# Helical minibinder variants against an archaeal molybdopterin synthase sulfur carrier subunit

The starting design is an 87-residue minibinder that lays two helices against the sulfur carrier subunit of an archaeal molybdopterin synthase.

Target sequence: MPECVYQAAPPAQAMTSITVHVLAFGPAAERLGGRHHTKDVQQGTTAGALAVSLGLEDWLSMGMALAINGERVERDTVLGDGVELALLPPVSGG

Starting binder sequence: SRLERMLRIYEIAREFLLEQFDELKEAVERGASDERFERLARVVIEDAEILRDVGEEIREEAPEYLEEAERLNREAAEYIERERRRR

Computed backbone of the complex, before any changes:
């Protein structure tokens, strides 16, 4: 949203950030220290990339289920501002 | 709404639990090794814990889901304990 506003952006990087609410359950909640988290990430960040940044690459590789606003998504799905990302550890035994 | 989003998450977690519980039962029927049994049992226990946590999130609005999650947890735990005793 830059068209109705002063054309030169300030040097701050905040205008490219989005806020994502993270919901973790069961073992994911234990690992992250709670069920609810708020993360600011760069616009364009995928659900999988956020999970990796949270230290969950091992579970993501094992097939951790991801849901955005209650809808199952694949790891390459781009996050929107204000969405709710739910982390559901994998269903398959390893 | 938040409740609607949480109920969709609940249904995902419930499907995971039921599918993994069925897989565990089938593996037992086919003579799964103790190692395979324990690996599948761990997944079922974890899925049941996830379902309970989701039920907890909506307990104030829709307590029947936590009640179901707790019942499924008990059913899974009882099945696993009985099978452990047989081994």
């Amino acid at each position: 949203m830059p068209e109705c506003v002063y054309q030169a952006a300030p040097p701050a990087q905040a205008m490219t950030s989005i806020t994502v609410h993270v919901l973790a359950f069961g073992p994911a909640a234990e690992r992250l220290g709670g069920r609810h988290h708020t993360k600011d990430v760069q616009q364009g960040t995928t659900a999988g990339a956020l999970a990796v940044s949270l230290g969950l690459e091992d579970w993501l590789s094992m097939g951790m289920a991801l849901a955005i606003n209650g809808e199952r998504v694949e790891r390459d799905t781009v996050l929107g501002d204000g969405v709710e990302l739910a982390l559901l550890p994998p269903v398959s035994g390893g | 709404s938040r409740l609607e989003r949480m109920l969709r998450i609940y249904e995902i977690a419930r499907e995971f639990l039921l599918e993994q519980f069925d897989e565990l039962k089938e593996a037992v029927e086919r003579g799964a090794s103790d190692e395979r049994f324990e690996r599948l049992a761990r997944v079922v226990i974890e899925d049941a814990e996830i379902l309970r946590d989701v039920g907890e999130e909506i307990r104030e609005e829709a307590p029947e889901y936590l009640e179901e999650a707790e019942r499924l947890n008990r059913e899974a735990a009882e099945y696993i304990e009985r099978e452990r005793r047989r081994r």

Binder helix 1 covers the target's Asn69–Arg72 loop and the strand residues Ala65, Ala86 and Leu88. Helix 2 runs from target Val91 past Pro89 and Pro27 to Phe25, Arg35 and His36. All structures here are models, and the effects on binding come from scoring them, not from measurement.

Each round makes one change to the template, the best design up to that point.

## Round 1: R5I

Binder Arg5, on helix 1, rests against target Asn69 and forms a salt bridge with Glu84. With isoleucine there, predicted affinity is about the same, and the template stays. Ile5 keeps the Asn69 contact without the salt bridge, suggesting that this charge pair adds little.

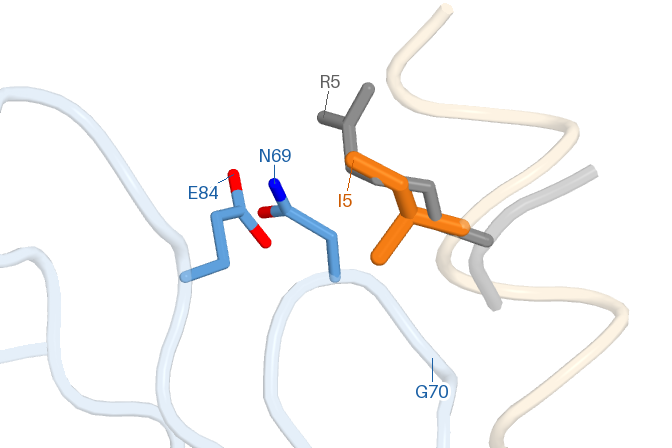
R5I beside target Asn69, Gly70 and Glu84, with the old side chain in gray, the new one in orange and target residues in blue. Here and below, any dashes link polar atoms that lie close in one sampled model; a bond that most other predictions lack is treated as absent in the text.

## Round 2: E57Q

On helix 2, Glu57 lies against target Phe25, pairs with Arg35 and hydrogen-bonds to His36. Predicted affinity decreases sharply with glutamine. Gln57 only grazes Phe25 and Arg35, and binder Asp53 also loses its packing against both. Since glutamine is nearly the same size, the missing negative charge is the likely cause.

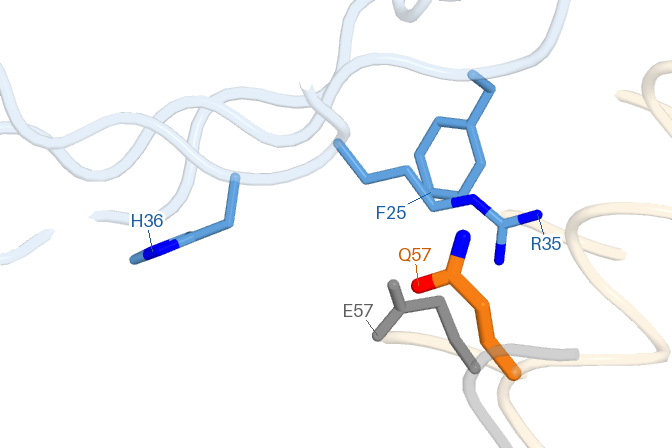
E57Q with target Phe25, Arg35 and His36.

## Round 3: F16Y

Phe16 of helix 1 sits among target Ala65, Arg72, Leu88 and Val91. The tyrosine variant is inferior by the score. Tyr16 keeps Ala65 and hydrogen-bonds to Arg72, but leaves Leu88 and Val91. Accommodating the hydroxyl probably costs more nonpolar packing than the new bond repays.

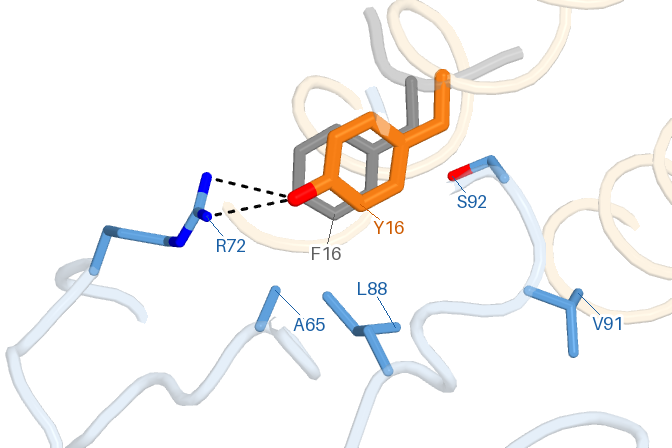
F16Y among target Ala65, Arg72, Leu88 and Val91.

## Round 4: I50A

Ile50, on helix 2, touches target Phe25, Pro27 and Pro89. Predicted affinity increases with alanine, and I50A enters the template. Ala50 still reaches Phe25 and Pro89, while binder Val43 loses target Val91. These contacts do not explain the gain, though a smaller side chain may let the helix settle more easily.

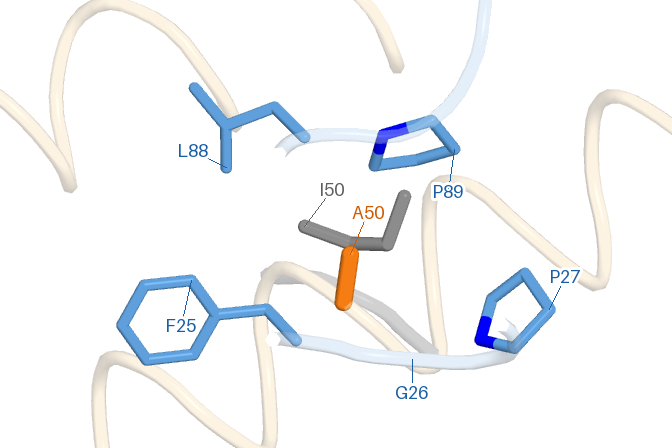
I50A near target Phe25, Pro27 and Pro89.

## Round 5: R8Y

Arg8 of helix 1 lies along target Gly70 and Glu71, forming a salt bridge with the latter and a hydrogen bond to the Asn69 backbone. The tyrosine variant is far inferior by the score. It cannot be placed reliably on the target, so its contacts are unknown. A rigid, bulky ring may fit poorly against this loop.

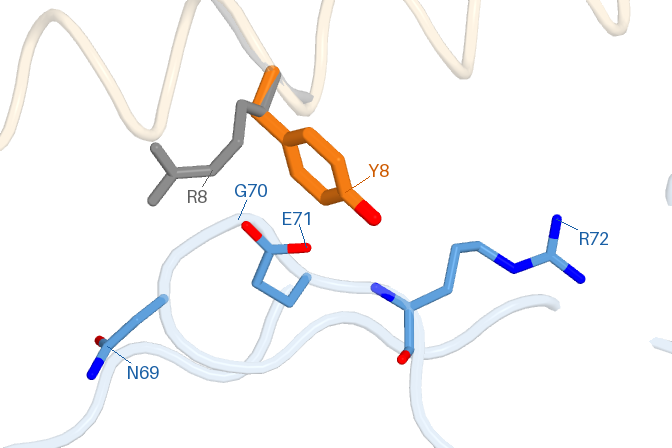
R8Y laid onto the template's pose, beside target Asn69, Gly70 and Glu71.

## Round 6: Q20R

In the current template, Gln20 of helix 1 touches Val91 and Ser92 in the target's tail. Arginine leaves predicted affinity essentially unchanged and is not kept. Arg20 holds on to Val91, while binder Phe16 loses that residue and binder Ile9 gains target Phe25. The added charge finds no partner, which may be why it matters little.

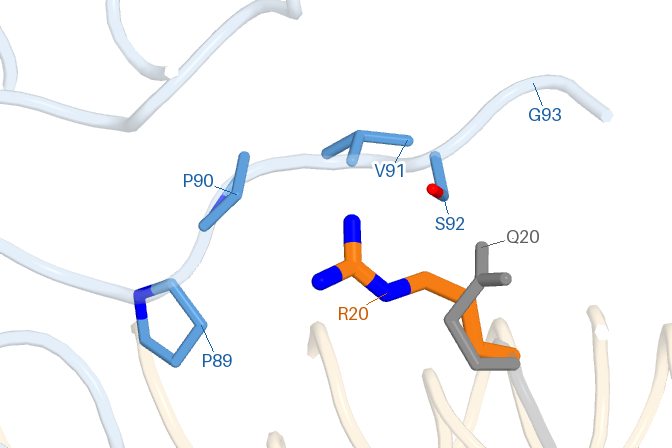
Q20R alongside the target's tail from Pro89 to Gly93.

## Round 7: D47W

Asp47, on helix 2, only brushes target Pro89 and Pro90. The tryptophan variant is superior by the score and becomes the template, carrying I50A with it. Trp47 lies against target Ala65, Leu88 and Pro89 and hydrogen-bonds to the Pro90 backbone. Helix 1 contacts shift too, with binder Ile12 giving up Leu88 and binder Phe16 giving up Ala65. A large ring probably suits this nonpolar patch better than a short, charged side chain.

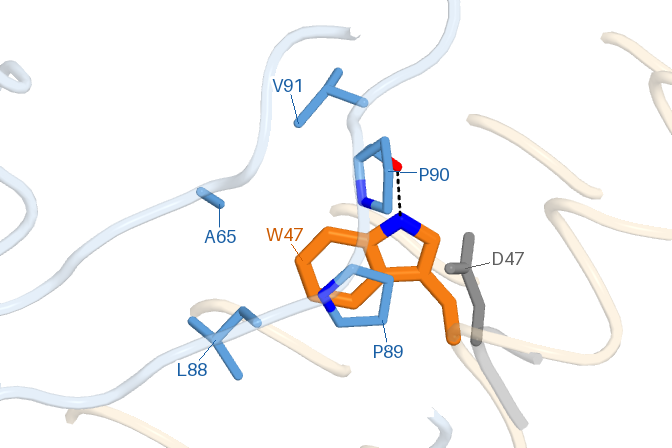
D47W with target Ala65, Leu88, Pro89 and Pro90.

## Round 8: I9S

Ile9 of helix 1 now contacts target Phe25, Gly70 and Ala86. Serine brings a large decrease in predicted affinity. The modelled complex is too uncertain for its contacts to be read, but a small polar residue would plausibly leave this hydrophobic spot unfilled.

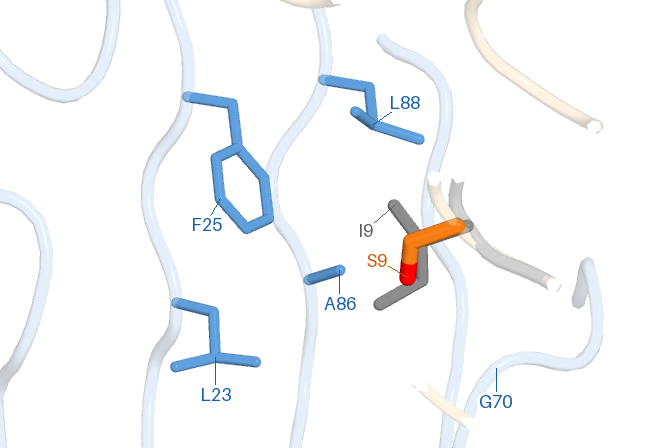
I9S overlaid on the template's pose, near target Phe25, Gly70 and Ala86.

## Round 9: M6R

Met6, on helix 1, leans on the target's strand residue Leu23. By the score, arginine is inferior here. Arg6 trades that contact for a salt bridge with target Glu84. Charged groups must shed water to pair, so the bridge may be worth less than the nonpolar contact it replaces.

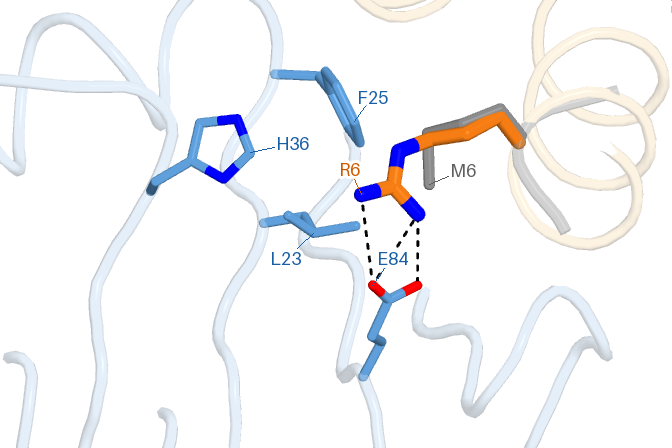
M6R with target Leu23, Phe25, His36 and Glu84.

## Round 10: E46W

Glu46 of helix 2 sits against target Pro27 and Pro89. With tryptophan, predicted affinity increases, and E46W joins I50A and D47W in the template. Trp46 keeps both prolines and extends to target Met62, Pro90 and Gly93, while binder Val43 regains Val91. Aromatic rings stack well on proline, which likely makes tryptophan the better match for this surface.

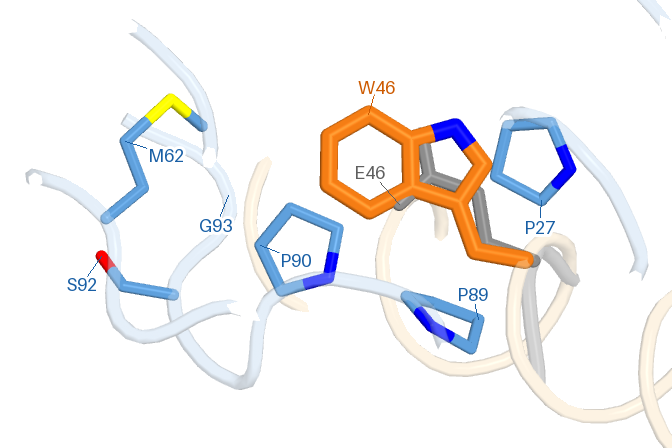
E46W among target Pro27, Met62, Pro89, Pro90 and Gly93.

## Round 11: V43N

Val43, on helix 2, meets target Val91 and Ser92. The asparagine variant scores about level with the template, so valine stays. Asn43 only skims Ser92, and binder Arg42 and Trp46 both lose target Gly93. These contacts near the end of the tail appear to contribute little.

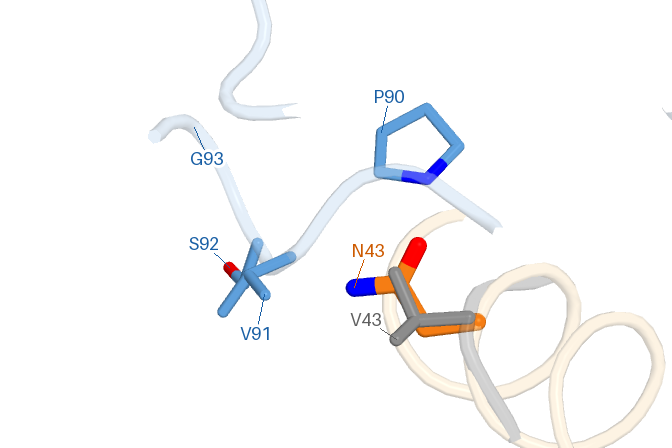
V43N next to target Val91, Ser92 and Gly93.

## Round 12: V54M

Val54 of helix 2 rests on target Phe25. Predicted affinity holds steady with methionine, and the change is not carried forward. Met54 touches the same ring, while binder Met6 gains contact with it and binder Ile9 loses it. The nonpolar side chains around Phe25 seem able to rearrange at little cost.

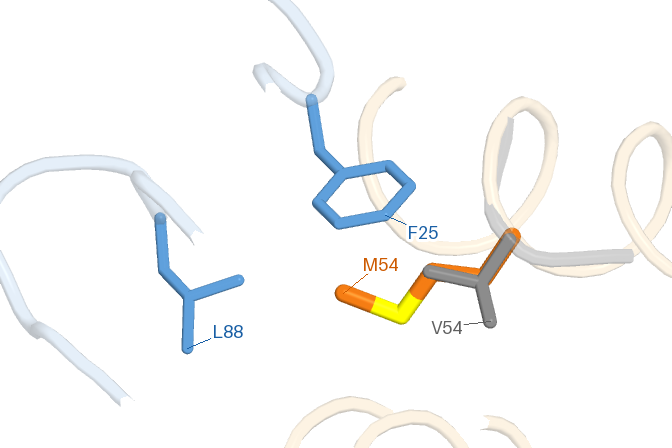
V54M with target Phe25 and Leu88.

## Round 13: W47Y

Binder Trp47 covers target Ala65, Leu88 and Pro89 and bonds to the Pro90 backbone. Tyrosine is comparable by the score, and the template keeps tryptophan. Tyr47 contacts target Leu88, Pro89 and Val91 and hydrogen-bonds to the Pro89 backbone. Either residue can apparently supply an aromatic face and a hydrogen-bond donor here.

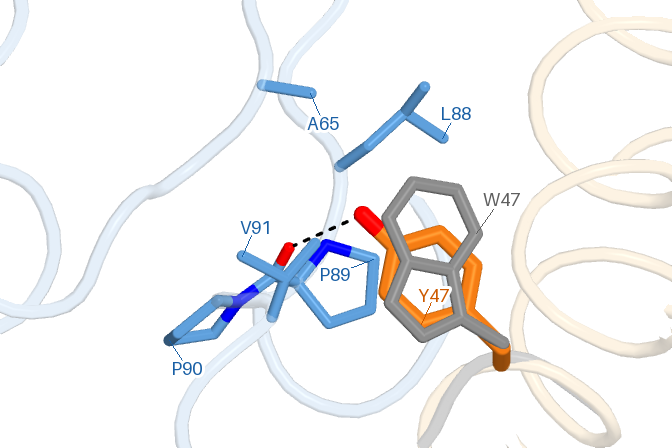
W47Y beside target Ala65 and the stretch from Leu88 to Val91.

## Round 14: Y10F

Tyr10, on helix 1, has no lasting contact with the target. Removing its hydroxyl makes no real difference to predicted affinity, and the template stands. Phe10 also stays clear of the target, which probably explains the result, although binder Trp47 picks up target Val91.

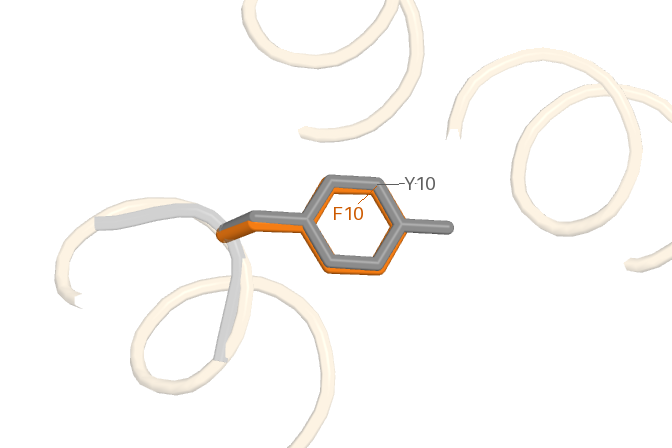
Y10F, with no target residue close enough to be drawn.

## Round 15: I9Q

In this template, binder Ile9 touches target Phe25 and Gly70. Predicted affinity decreases steeply with glutamine, and no dependable binding pose emerges. Glutamine is much longer than serine yet fares similarly, so the shared problem is more likely polarity than size alone.

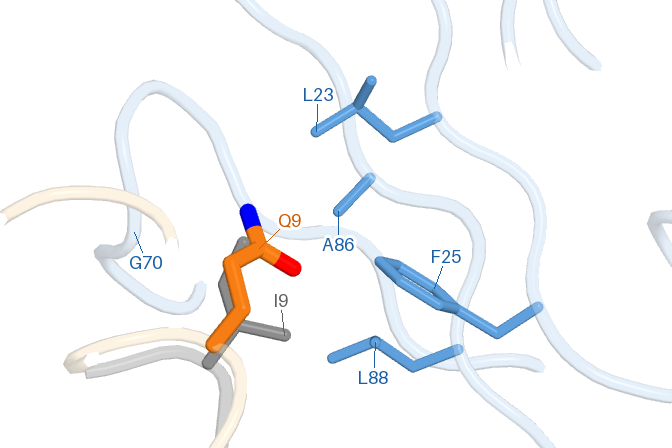
I9Q placed on the template's pose, near target Phe25, Gly70 and Ala86.

## Round 16: R8D

Binder Arg8 still bonds to the target's Asn69 backbone, touches Gly70 and pairs with Glu71. Reversing its charge leaves predicted affinity about where it was, and arginine is retained. Asp8 keeps only the Gly70 contact. Arginine's polar bonds thus look dispensable, and the loss with tyrosine, on an earlier template, more likely reflects the ring's shape or bulk.

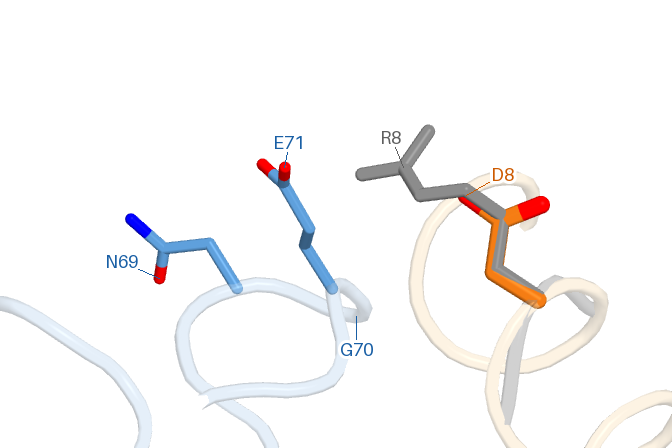
R8D against target Asn69, Gly70 and Glu71.

## Round 17: A50T

Binder Ala50 contacts target Phe25 and Pro89. Threonine is neither superior nor inferior by the score, so alanine remains. Thr50 touches only Pro89, while binder Asp53 gains packing against target Gly26 and a salt bridge with Arg35. Taken with round 4, this suggests room for a small side chain, with isoleucine too large to fit as well.

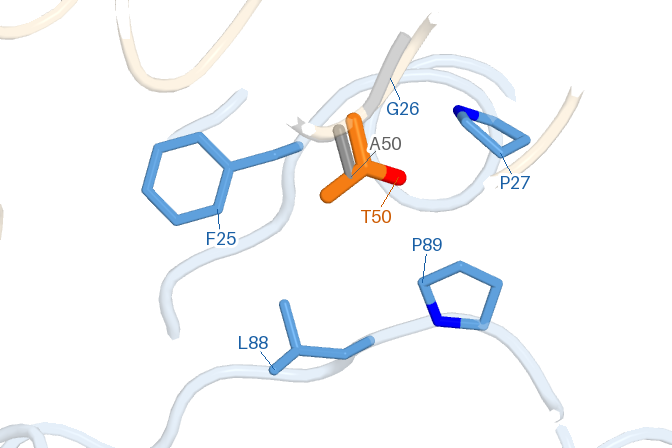
A50T near target Phe25, Gly26 and Pro89.

## The final design

The best design overall is the template from round 10, which carries I50A, D47W and E46W, all on helix 2. It is far superior to the starting design by the score, and its interface is modelled with confidence.

Final binder sequence: SRLERMLRIYEIAREFLLEQFDELKEAVERGASDERFERLARVVIWWAEALRDVGEEIREEAPEYLEEAERLNREAAEYIERERRRR

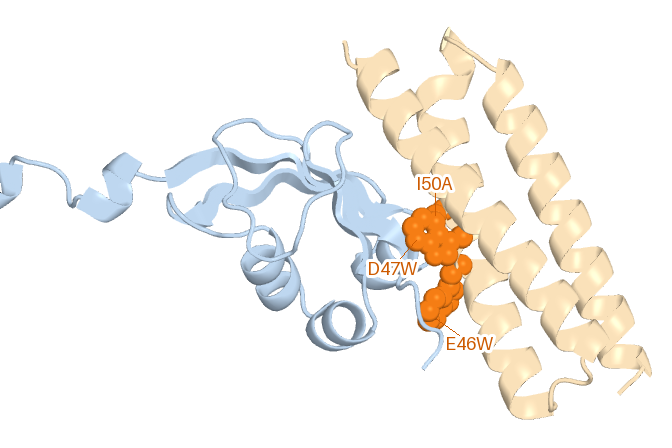
The whole final complex, with the target in pale blue, the binder in pale orange and the side chains that differ from the start as orange spheres.

## What this target wants from a binder

The predictions favor aromatic side chains over the target's proline-rich surface. Tryptophan at binder position 46 spans target Pro27, Met62, Pro89 and Pro90. Tryptophan or tyrosine at 47 covers target Leu88 and Pro89 and hydrogen-bonds to the nearby backbone. One turn along, position 50 scores best with a small residue, alanine or threonine. Further on, the predictions favor glutamate at 57, facing target Arg35 and His36.

On helix 1, they favor nonpolar residues: Ile9 above all, beside target Phe25 and Gly70, along with Met6 and Phe16. Binder positions 5, 10, 20, 43 and 54 each tolerate the one substitution tried, and position 8 accepts arginine or aspartate.

The changes to avoid for predicted affinity are a polar residue at 9, loss of the charge at 57 and tyrosine at 8. Trading nonpolar packing for a salt bridge at 6 or a hydrogen bond at 16 is also disfavored, though less strongly.